The target was an acetyltransferase (GNAT) family protein from Pseudomonadota.

Target sequence: MLQRTPLATEAMYLMMRRVFADMGYRRYEWKCDALNAPSRAAATRLGFQFEGIFRQALVYKGRNRDTAWFSIIDAEWPALQTAFEKWLAPENFDKDGQQIRRLADFR

Starting nanobody, numbered sequentially along the chain: EVQLVESGGGLVQPGGSLRLSCAASGFTISDYSMSWVRQAPGKGLEWIGTIFVGGATLYNPSLKSLVTISRDNSKNTLYLQMNSLRAEDTATYYCAATPASSATVDPEDLDYWGQGTTVTVSS

A model of the two together, with the target as the first chain:
Amino acid sequence: MLQRTPLATEAMYLMMRRVFADMGYRRYEWKCDALNAPSRAAATRLGFQFEGIFRQALVYKGRNRDTAWFSIIDAEWPALQTAFEKWLAPENFDKDGQQIRRLADFR
Amino acid sequence: EVQLVESGGGLVQPGGSLRLSCAASGFTISDYSMSWVRQAPGKGLEWIGTIFVGGATLYNPSLKSLVTISRDNSKNTLYLQMNSLRAEDTATYYCAATPASSATVDPEDLDYWGQGTTVTVSS
């Protein structure tokens, strides 16, 4: 059981809710090393849309690093909020703590 | 004018505990995601954990049982409590901040950094 996976998802949900509902922002962005496949998959799972690669965006450990950029915009948030809330609900987890439906299945 | 200043580092014996502080100025920490990151001598950056704007925390799974991140918004200060310290926890410890509108999982993408405080775990 990856208890921190529901915790990580809830943390991201609360951040997005604050950004869109409380602070009135029009976009929320995600950035990561372009070669970080797990991070890019996480962005997609959470509903971020890929925007592009900033080539040689920084130097890290003596090497050029490309940055992958993703975003969610305010128009997308209401549907995403509903999906997060349904996914996080206790009824979406079995007795072993495993999700019954994936987050993407609620979208 | 954004500044993060870590303190509380020093020499500690194995099995000991230590609380690090990160005083922020030029911004309100409750409007940012605040992270702790460490770098052992000769190693890369290792993310310890993040406290998000709403107060939820997320930890590096390998460190989860050893660390607690908290903040005191009235003092604009971030804390890292470390317990059961081991020699491999010897590192420079940094606090870092990212605006509420941005998420990242890679330490090198954190926007603002302190100068670091050194923790040495040795008998």

All structures and binding outcomes described here were predicted by computation, and none was measured in an assay.

## Asp109 to Arg and Asp111 to Lys

Changing Asp109 to Arg and Asp111 to Lys, both in the binder's CDR3 loop, was predicted to be deleterious. In the starting design, which served as the first parent, Asp109 formed a salt bridge with target Arg65, and Asp111 formed one with target Lys31. The candidate could not be placed reliably on the target, plausibly because both attractions had become repulsions.

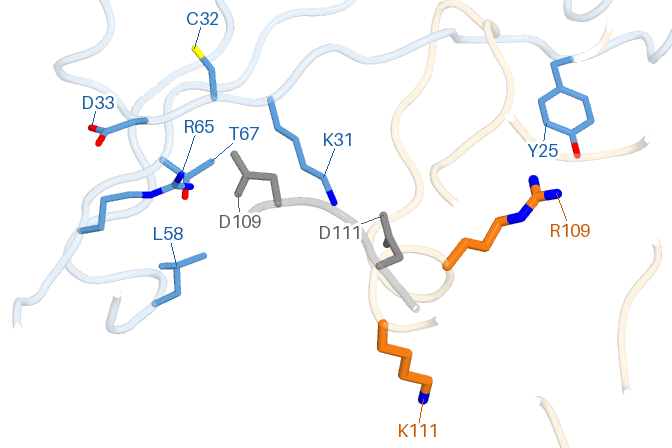
Asp109 to Arg and Asp111 to Lys are overlaid on the parent's pose near target Lys31 and Arg65, with old side chains gray, new ones orange and target residues blue. These views use one predicted model apiece and draw its polar contacts as dashes; only those that persist from model to model count as bonds in the text.

## Ser101 to Asn

Ser101 to Asn, also in CDR3, was predicted to be neutral, and the parent was retained. Either residue lay against target Tyr25 and shared a backbone hydrogen bond with target Glu29. The longer amide side chain found no additional partner, while binder Val53 lost contact with target Met15.

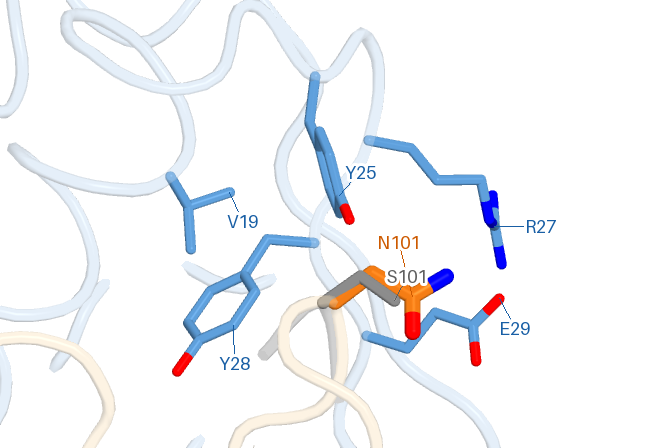
Ser101 to Asn is shown beside target Tyr25, Arg27, Tyr28 and Glu29.

## Asp106 to Tyr and Glu108 to Gln

Combining Asp106 to Tyr with Glu108 to Gln in CDR3 gave a predicted loss. Asp106 had hydrogen-bonded to the target's Asn36 and Asp33 backbone. Glu108, although close to the like charge of Asp33, had rested on target Tyr60 and paired with target Arg65. No dependable binding mode emerged for the candidate, and the effects of the two replacements could not be separated.

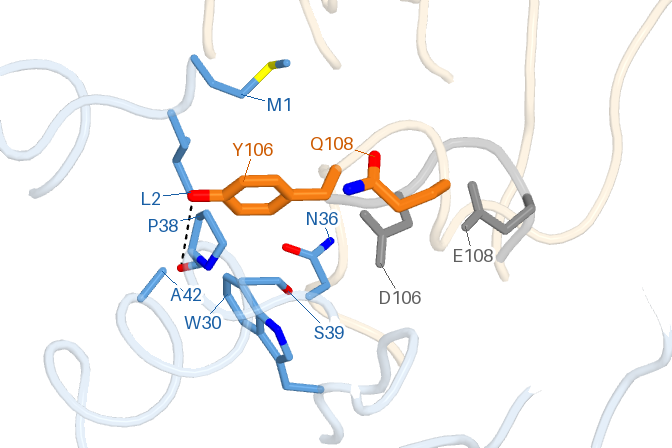
Asp106 to Tyr and Glu108 to Gln are shown with target Leu2, Trp30, Asn36 and Ser39.

## Asp109 to Ala

The single replacement Asp109 to Ala was computed to be unfavorable and left the binder's placement uncertain. The aspartate had touched target Lys31 and hydrogen-bonded to it through the backbone, besides pairing with target Arg65. Alanine introduced no repelling charge, so the loss suggested that the acidic side chain was useful in itself.

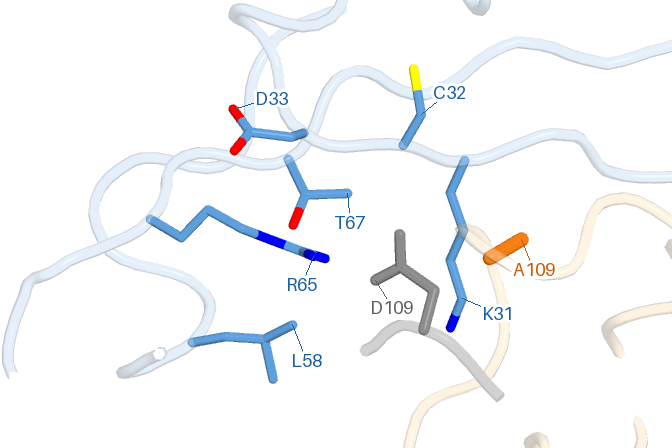
Asp109 to Ala is shown near target Lys31, Arg65 and Thr67.

## Ala103 to Glu

A predicted loss followed the change of Ala103 to Glu. This CDR3 alanine had faced target Tyr28 and Trp30 while its backbone paired with the target strand at Glu29 and Lys31. The candidate yielded no trustworthy complex. A carboxylate among aromatic rings would have to shed water with little compensation, a likely reason for the penalty.

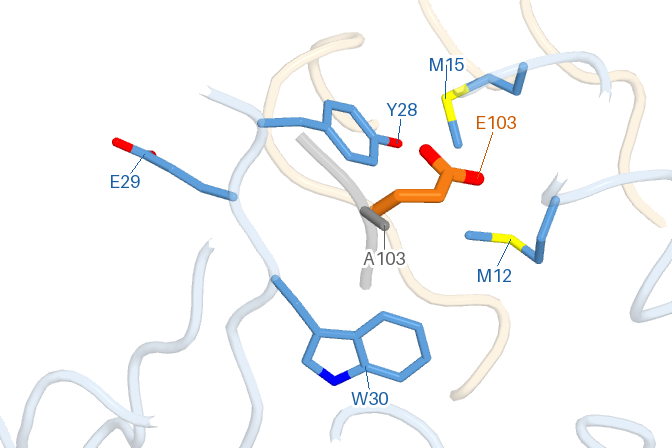
Ala103 to Glu is shown among target Met12, Met15, Tyr28 and Trp30.

## Ala100 to Asp and Ser101 to Arg

Together, Ala100 to Asp and Ser101 to Arg were predicted to be deleterious. In the parent, these CDR3 residues touched target Met23 and Tyr25, respectively, but the candidate's arrangement was unresolved. Charged groups may have suited that largely nonpolar patch poorly, although neither replacement could be blamed individually.

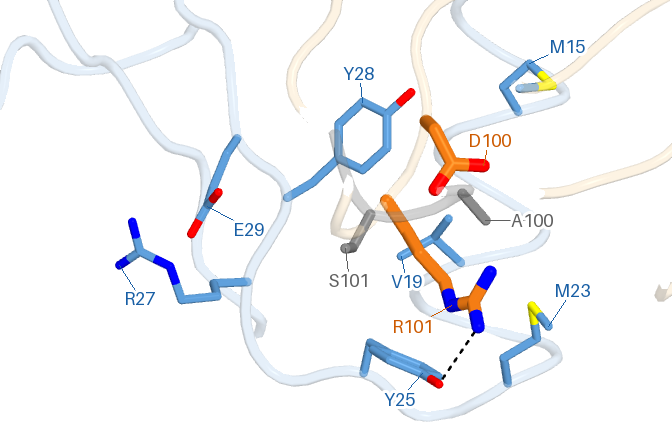
Ala100 to Asp and Ser101 to Arg are shown near target Met23, Tyr25 and Arg27.

## Ser101 to Val

Ser101 to Val was computed to be unfavorable. Without a reliable pose, the fate of the serine's contacts with target Tyr25 and Glu29 was unknown. Since asparagine had been tolerated, size alone seemed an unlikely cause. Valine's branching next to the backbone, or its lack of a polar group, may have mattered more.

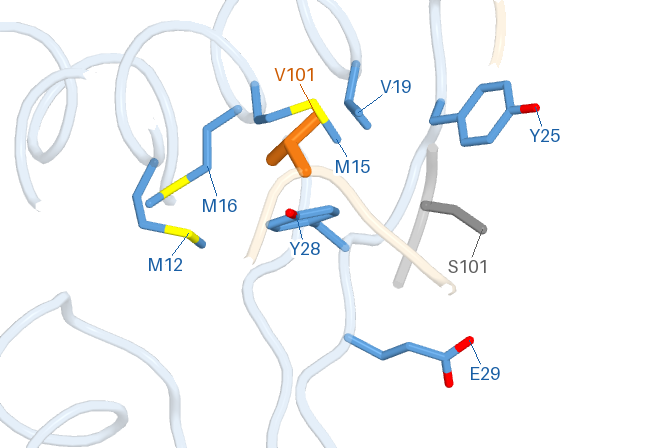
Ser101 to Val is overlaid on the parent's pose near target Val19, Tyr25, Tyr28 and Glu29.

## Ala100 to Tyr

Enlarging Ala100 to Tyr brought a predicted loss. The alanine's methyl group had fitted against target Met23 at the end of a helix, whereas the tyrosine candidate could not be positioned with confidence. One reading was that the site had too little room for an aromatic ring.

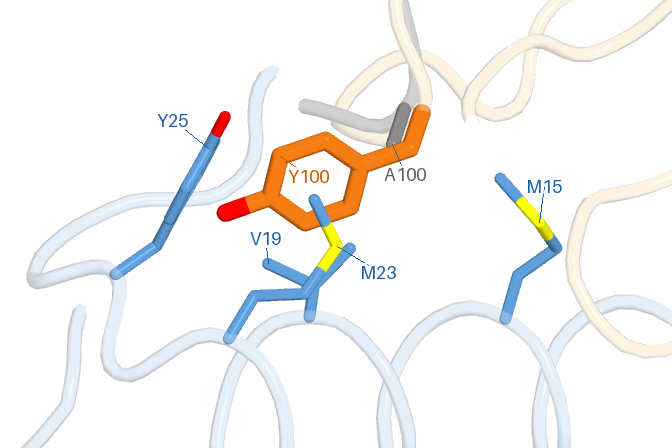
Ala100 to Tyr is overlaid on the parent's pose beside target Val19, Met23 and Tyr25.

## Ser102 to Thr and Ala103 to Ile

Ser102 to Thr with Ala103 to Ile was predicted to be beneficial, and this candidate became the parent. Ser102 had only grazed the target, but Thr102 hydrogen-bonded to its Glu29 and packed against both Glu29 and Lys31. Ile103 kept the alanine's backbone pairing and aromatic contacts while reaching target Met12, Met15 and Phe48. Elsewhere, binder Val105 gained a backbone hydrogen bond with Lys31, and binder Val53 lost contact with Met15.

Isoleucine appeared to fill a hydrophobic pocket that alanine had left partly empty, consistent with the earlier loss for glutamate. Both new residues added contacts, however, so the credit belonged to the pair.

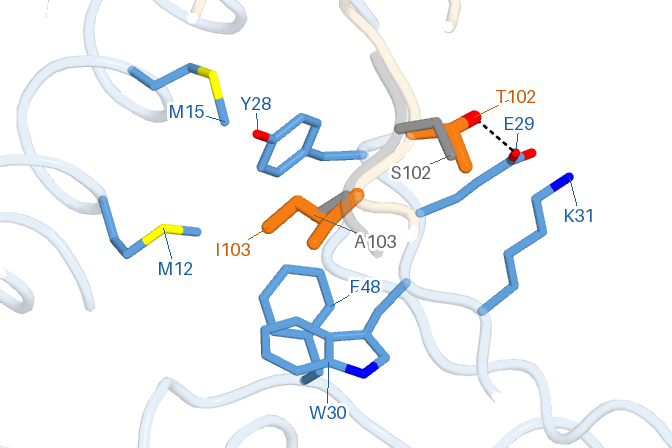
Ser102 to Thr and Ala103 to Ile are shown with target Met12, Met15, Tyr28, Glu29, Trp30 and Phe48.

## Ser101 to Asn beside Thr102 and Ile103

In the new parent, Ser101 to Asn gave a predicted gain and was carried forward. Asn101 preserved the contacts with target Tyr25 and Glu29, and added packing against target Tyr28 and a hydrogen bond to the backbone of target Arg27. Binder Ile103 no longer reached target Phe48. The same replacement had earlier been neutral, which suggested that the altered neighbors now positioned the amide to find a partner.

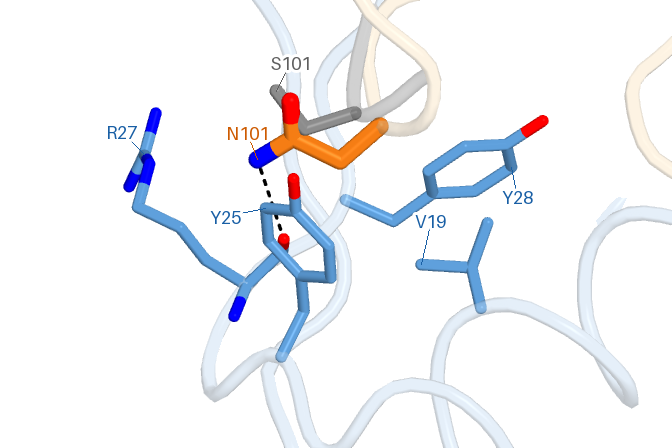
Ser101 to Asn is shown with target Val19, Tyr25, Arg27 and Tyr28.

## Asp106 to Leu

Asp106 to Leu was computed to be strongly unfavorable. In this parent, the aspartate formed a salt bridge with target Arg65 in addition to its hydrogen bonds with target Asp33 and Asn36. Leucine made no persistent contact. The binder shifted, its framework residue Leu45 parted from target Tyr60, and its Thr102 stopped packing against target Glu29. Leucine resembles aspartate in shape, so the polar interactions had probably helped anchor the loop.

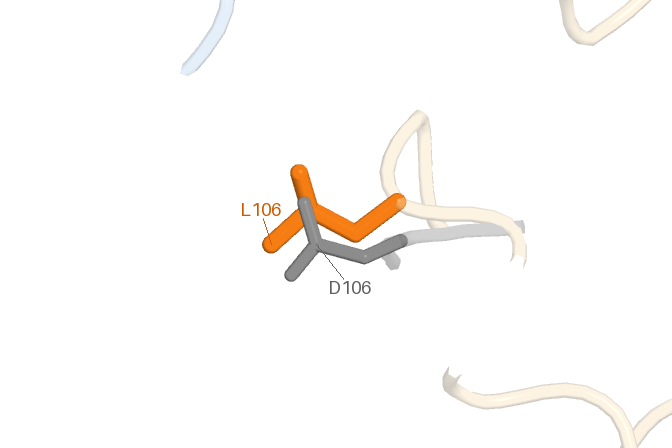
Asp106 to Leu is shown with the parent overlaid on the new pose and no target residue close enough to draw.

## Val105 to Phe

Changing Val105 to Phe in CDR3 was computed to be favorable, making this candidate the parent. Valine had touched the target's Leu2, Trp30, Cys32 and Ser39 and shared a backbone hydrogen bond with its Lys31. Phenylalanine retained only Leu2 and Trp30. Meanwhile, binder Thr104 gained a hydrogen bond to the Lys31 backbone, and binder Asp106 lost its salt bridge to target Arg65. The contacts alone did not explain the gain, though the ring may have covered the nonpolar surface more fully.

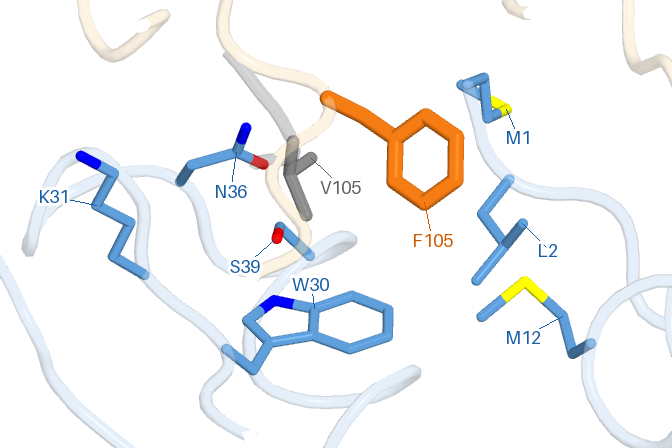
Val105 to Phe is shown near target Leu2, Trp30, Lys31 and Ser39.

## Asp31 to Ile and Glu108 to Asp

Asp31 to Ile in CDR1, made with Glu108 to Asp, was predicted to be deleterious. Ile31 settled against target Met23, which Asp31 had scarcely reached, and binder Phe52 picked up target Met12. Asp108 still touched target Tyr60 but lost the glutamate's packing with target Leu58 and Arg65, along with the salt bridge. Binder Leu45 also separated from Tyr60. The shorter acid may have lacked the necessary reach, although it was not tested alone.

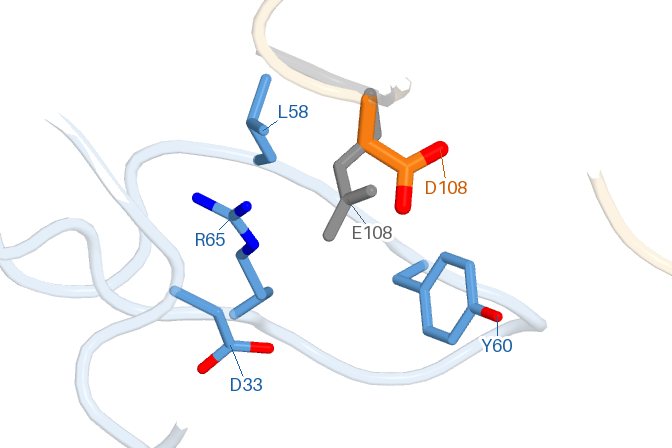
Glu108 to Asp is shown with target Asp33, Leu58, Tyr60 and Arg65.

## Ile103 to Val and Asp106 to Gly

A large predicted loss accompanied Ile103 to Val with Asp106 to Gly. Ile103 had paired with the target strand and nestled among the target's Met12, Tyr28 and Trp30. In the candidate's shifted pose, Val103 merely brushed target Leu2, and Gly106 kept none of the aspartate's hold on target Cys32, Asp33 and Asn36. Binder Leu45 and Val53 also lost contacts. Given the result with leucine at 106, removing the aspartate could have sufficed, so valine's share remained unclear.

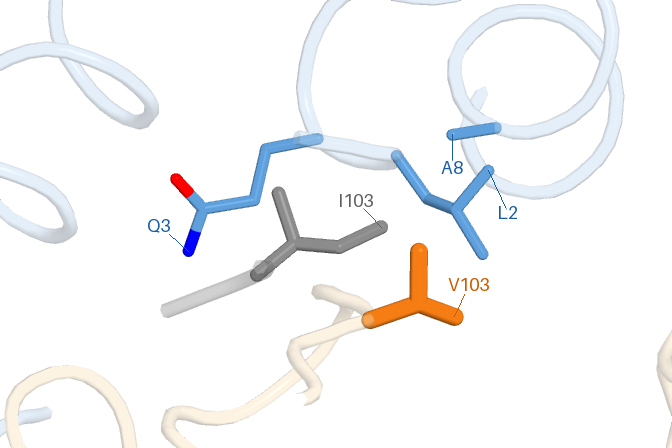
Ile103 to Val is shown near target Leu2, Gln3 and Ala8, with the parent overlaid on the new pose.

## Asp109 to Arg

On its own, Asp109 to Arg was predicted to be strongly deleterious, and no credible complex was obtained. The replacement put a positive charge where the aspartate had engaged target Lys31 and Arg65. Repulsion and the forfeited salt bridge were the likely causes, and retaining binder Asp111 did not prevent the loss.

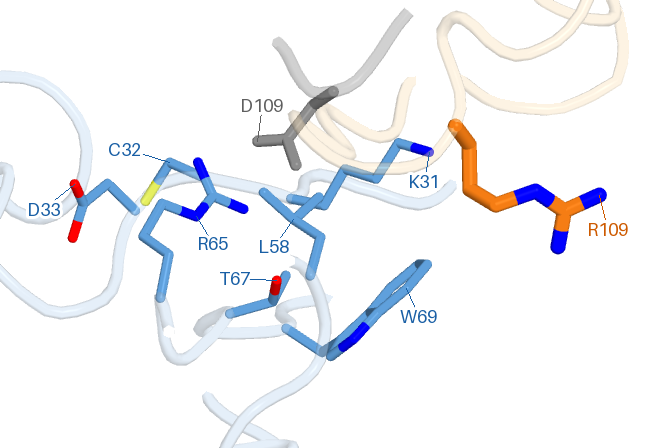
Asp109 to Arg is overlaid on the parent's pose near target Lys31, Arg65, Thr67 and Trp69.

## Asp109 to Glu

Lengthening Asp109 to Glu was predicted to be neutral, and the parent kept its aspartate. Glutamate preserved the interactions with target Lys31 and the salt bridge with target Arg65. It also packed against the target's Leu58, Arg65 and Thr67 and hydrogen-bonded to Thr67, without evident benefit. Alongside the alanine and arginine candidates, this implied that negative charge mattered more here than length.

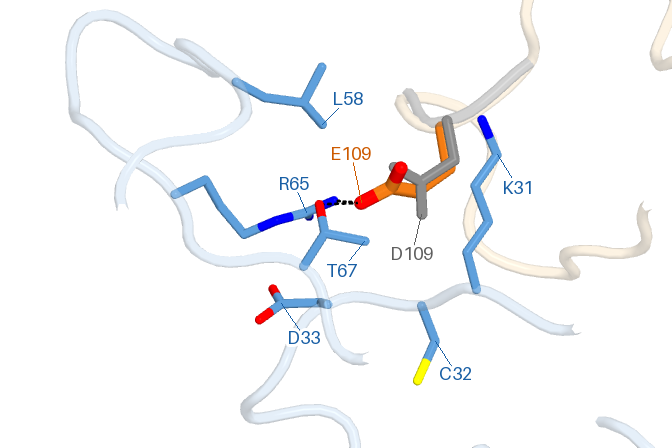
Asp109 to Glu is shown with target Lys31, Leu58, Arg65 and Thr67.

## Leu58 to Ile

In the binder's CDR2, Leu58 to Ile produced no clear predicted change and was not carried forward. Leucine had touched Ala8 and Ala11 on a target helix. Isoleucine kept Ala11 and traded Ala8 for target Leu2 and Met12, while binder Phe52 also reached Met12. The two isomers seemed to serve this nonpolar surface about equally well.

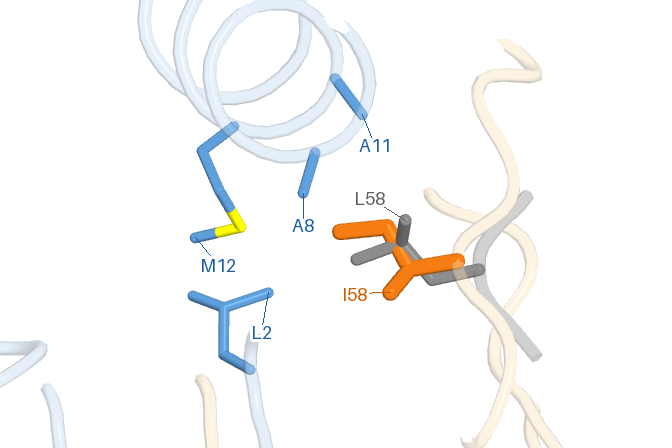
Binder Leu58 to Ile is shown beside target Leu2, Ala8, Ala11 and Met12.

## Asn101 to Gly and Glu108 to Gly

Asn101 to Gly with Glu108 to Gly was computed to be strongly unfavorable. Gly101 retained the backbone bond to target Glu29 but lost target Tyr25, Arg27 and Tyr28. Gly108 gave up target Tyr60 and Arg65 and only skimmed target Leu58. Binder Leu45 lost its hydrogen bond to Tyr60, and binder Val53 left target Met23. Missing side chains and a more flexible loop could both have contributed, and neither position's share was isolated.

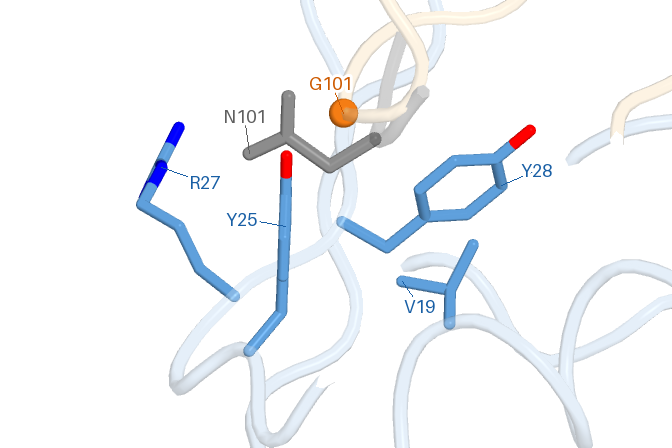
Asn101 to Gly is shown with target Val19, Tyr25, Arg27 and Tyr28.

## The resulting design

The best design in the series was the Val105 to Phe candidate, which also carried Ser101 to Asn, Ser102 to Thr and Ala103 to Ile. It showed a large predicted gain over the start, and its interface was modelled with confidence.

Final sequence: EVQLVESGGGLVQPGGSLRLSCAASGFTISDYSMSWVRQAPGKGLEWIGTIFVGGATLYNPSLKSLVTISRDNSKNTLYLQMNSLRAEDTATYYCAATPANTITFDPEDLDYWGQGTTVTVSS

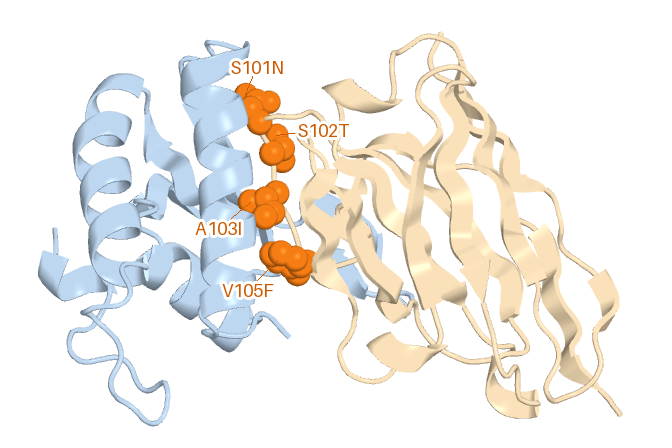
The final complex is shown with the target pale blue, the binder pale orange and the side chains that differ from the start as orange spheres.

The predictions favored a CDR3 that paired its backbone with the target strand at Glu29 and Lys31 and covered the adjacent hydrophobic surface. Binder Ile103, introduced with the hydrogen-bonding Thr102, lay against target Met12, Tyr28 and Trp30, and binder Phe105 against target Leu2 and Trp30. A small residue was preferred at binder position 100, and asparagine at 101 once Thr102 and Ile103 were present. Nonpolar CDR2 residues met the target helix, with leucine or isoleucine acceptable at binder position 58, while framework Leu45 met target Tyr60.

Further along CDR3, the predictions favored acids: Asp106 for hydrogen bonds to target Asp33 and Asn36, Glu108 for reaching target Arg65, and aspartate or glutamate at 109 beside target Lys31 and Arg65. Binder Asp111 also paired with Lys31, though it was never varied alone. The predictions disfavored removing or reversing these charges, a bulky ring at 100, valine at 101, a carboxylate at 103, and glycines at 101 and 108 together.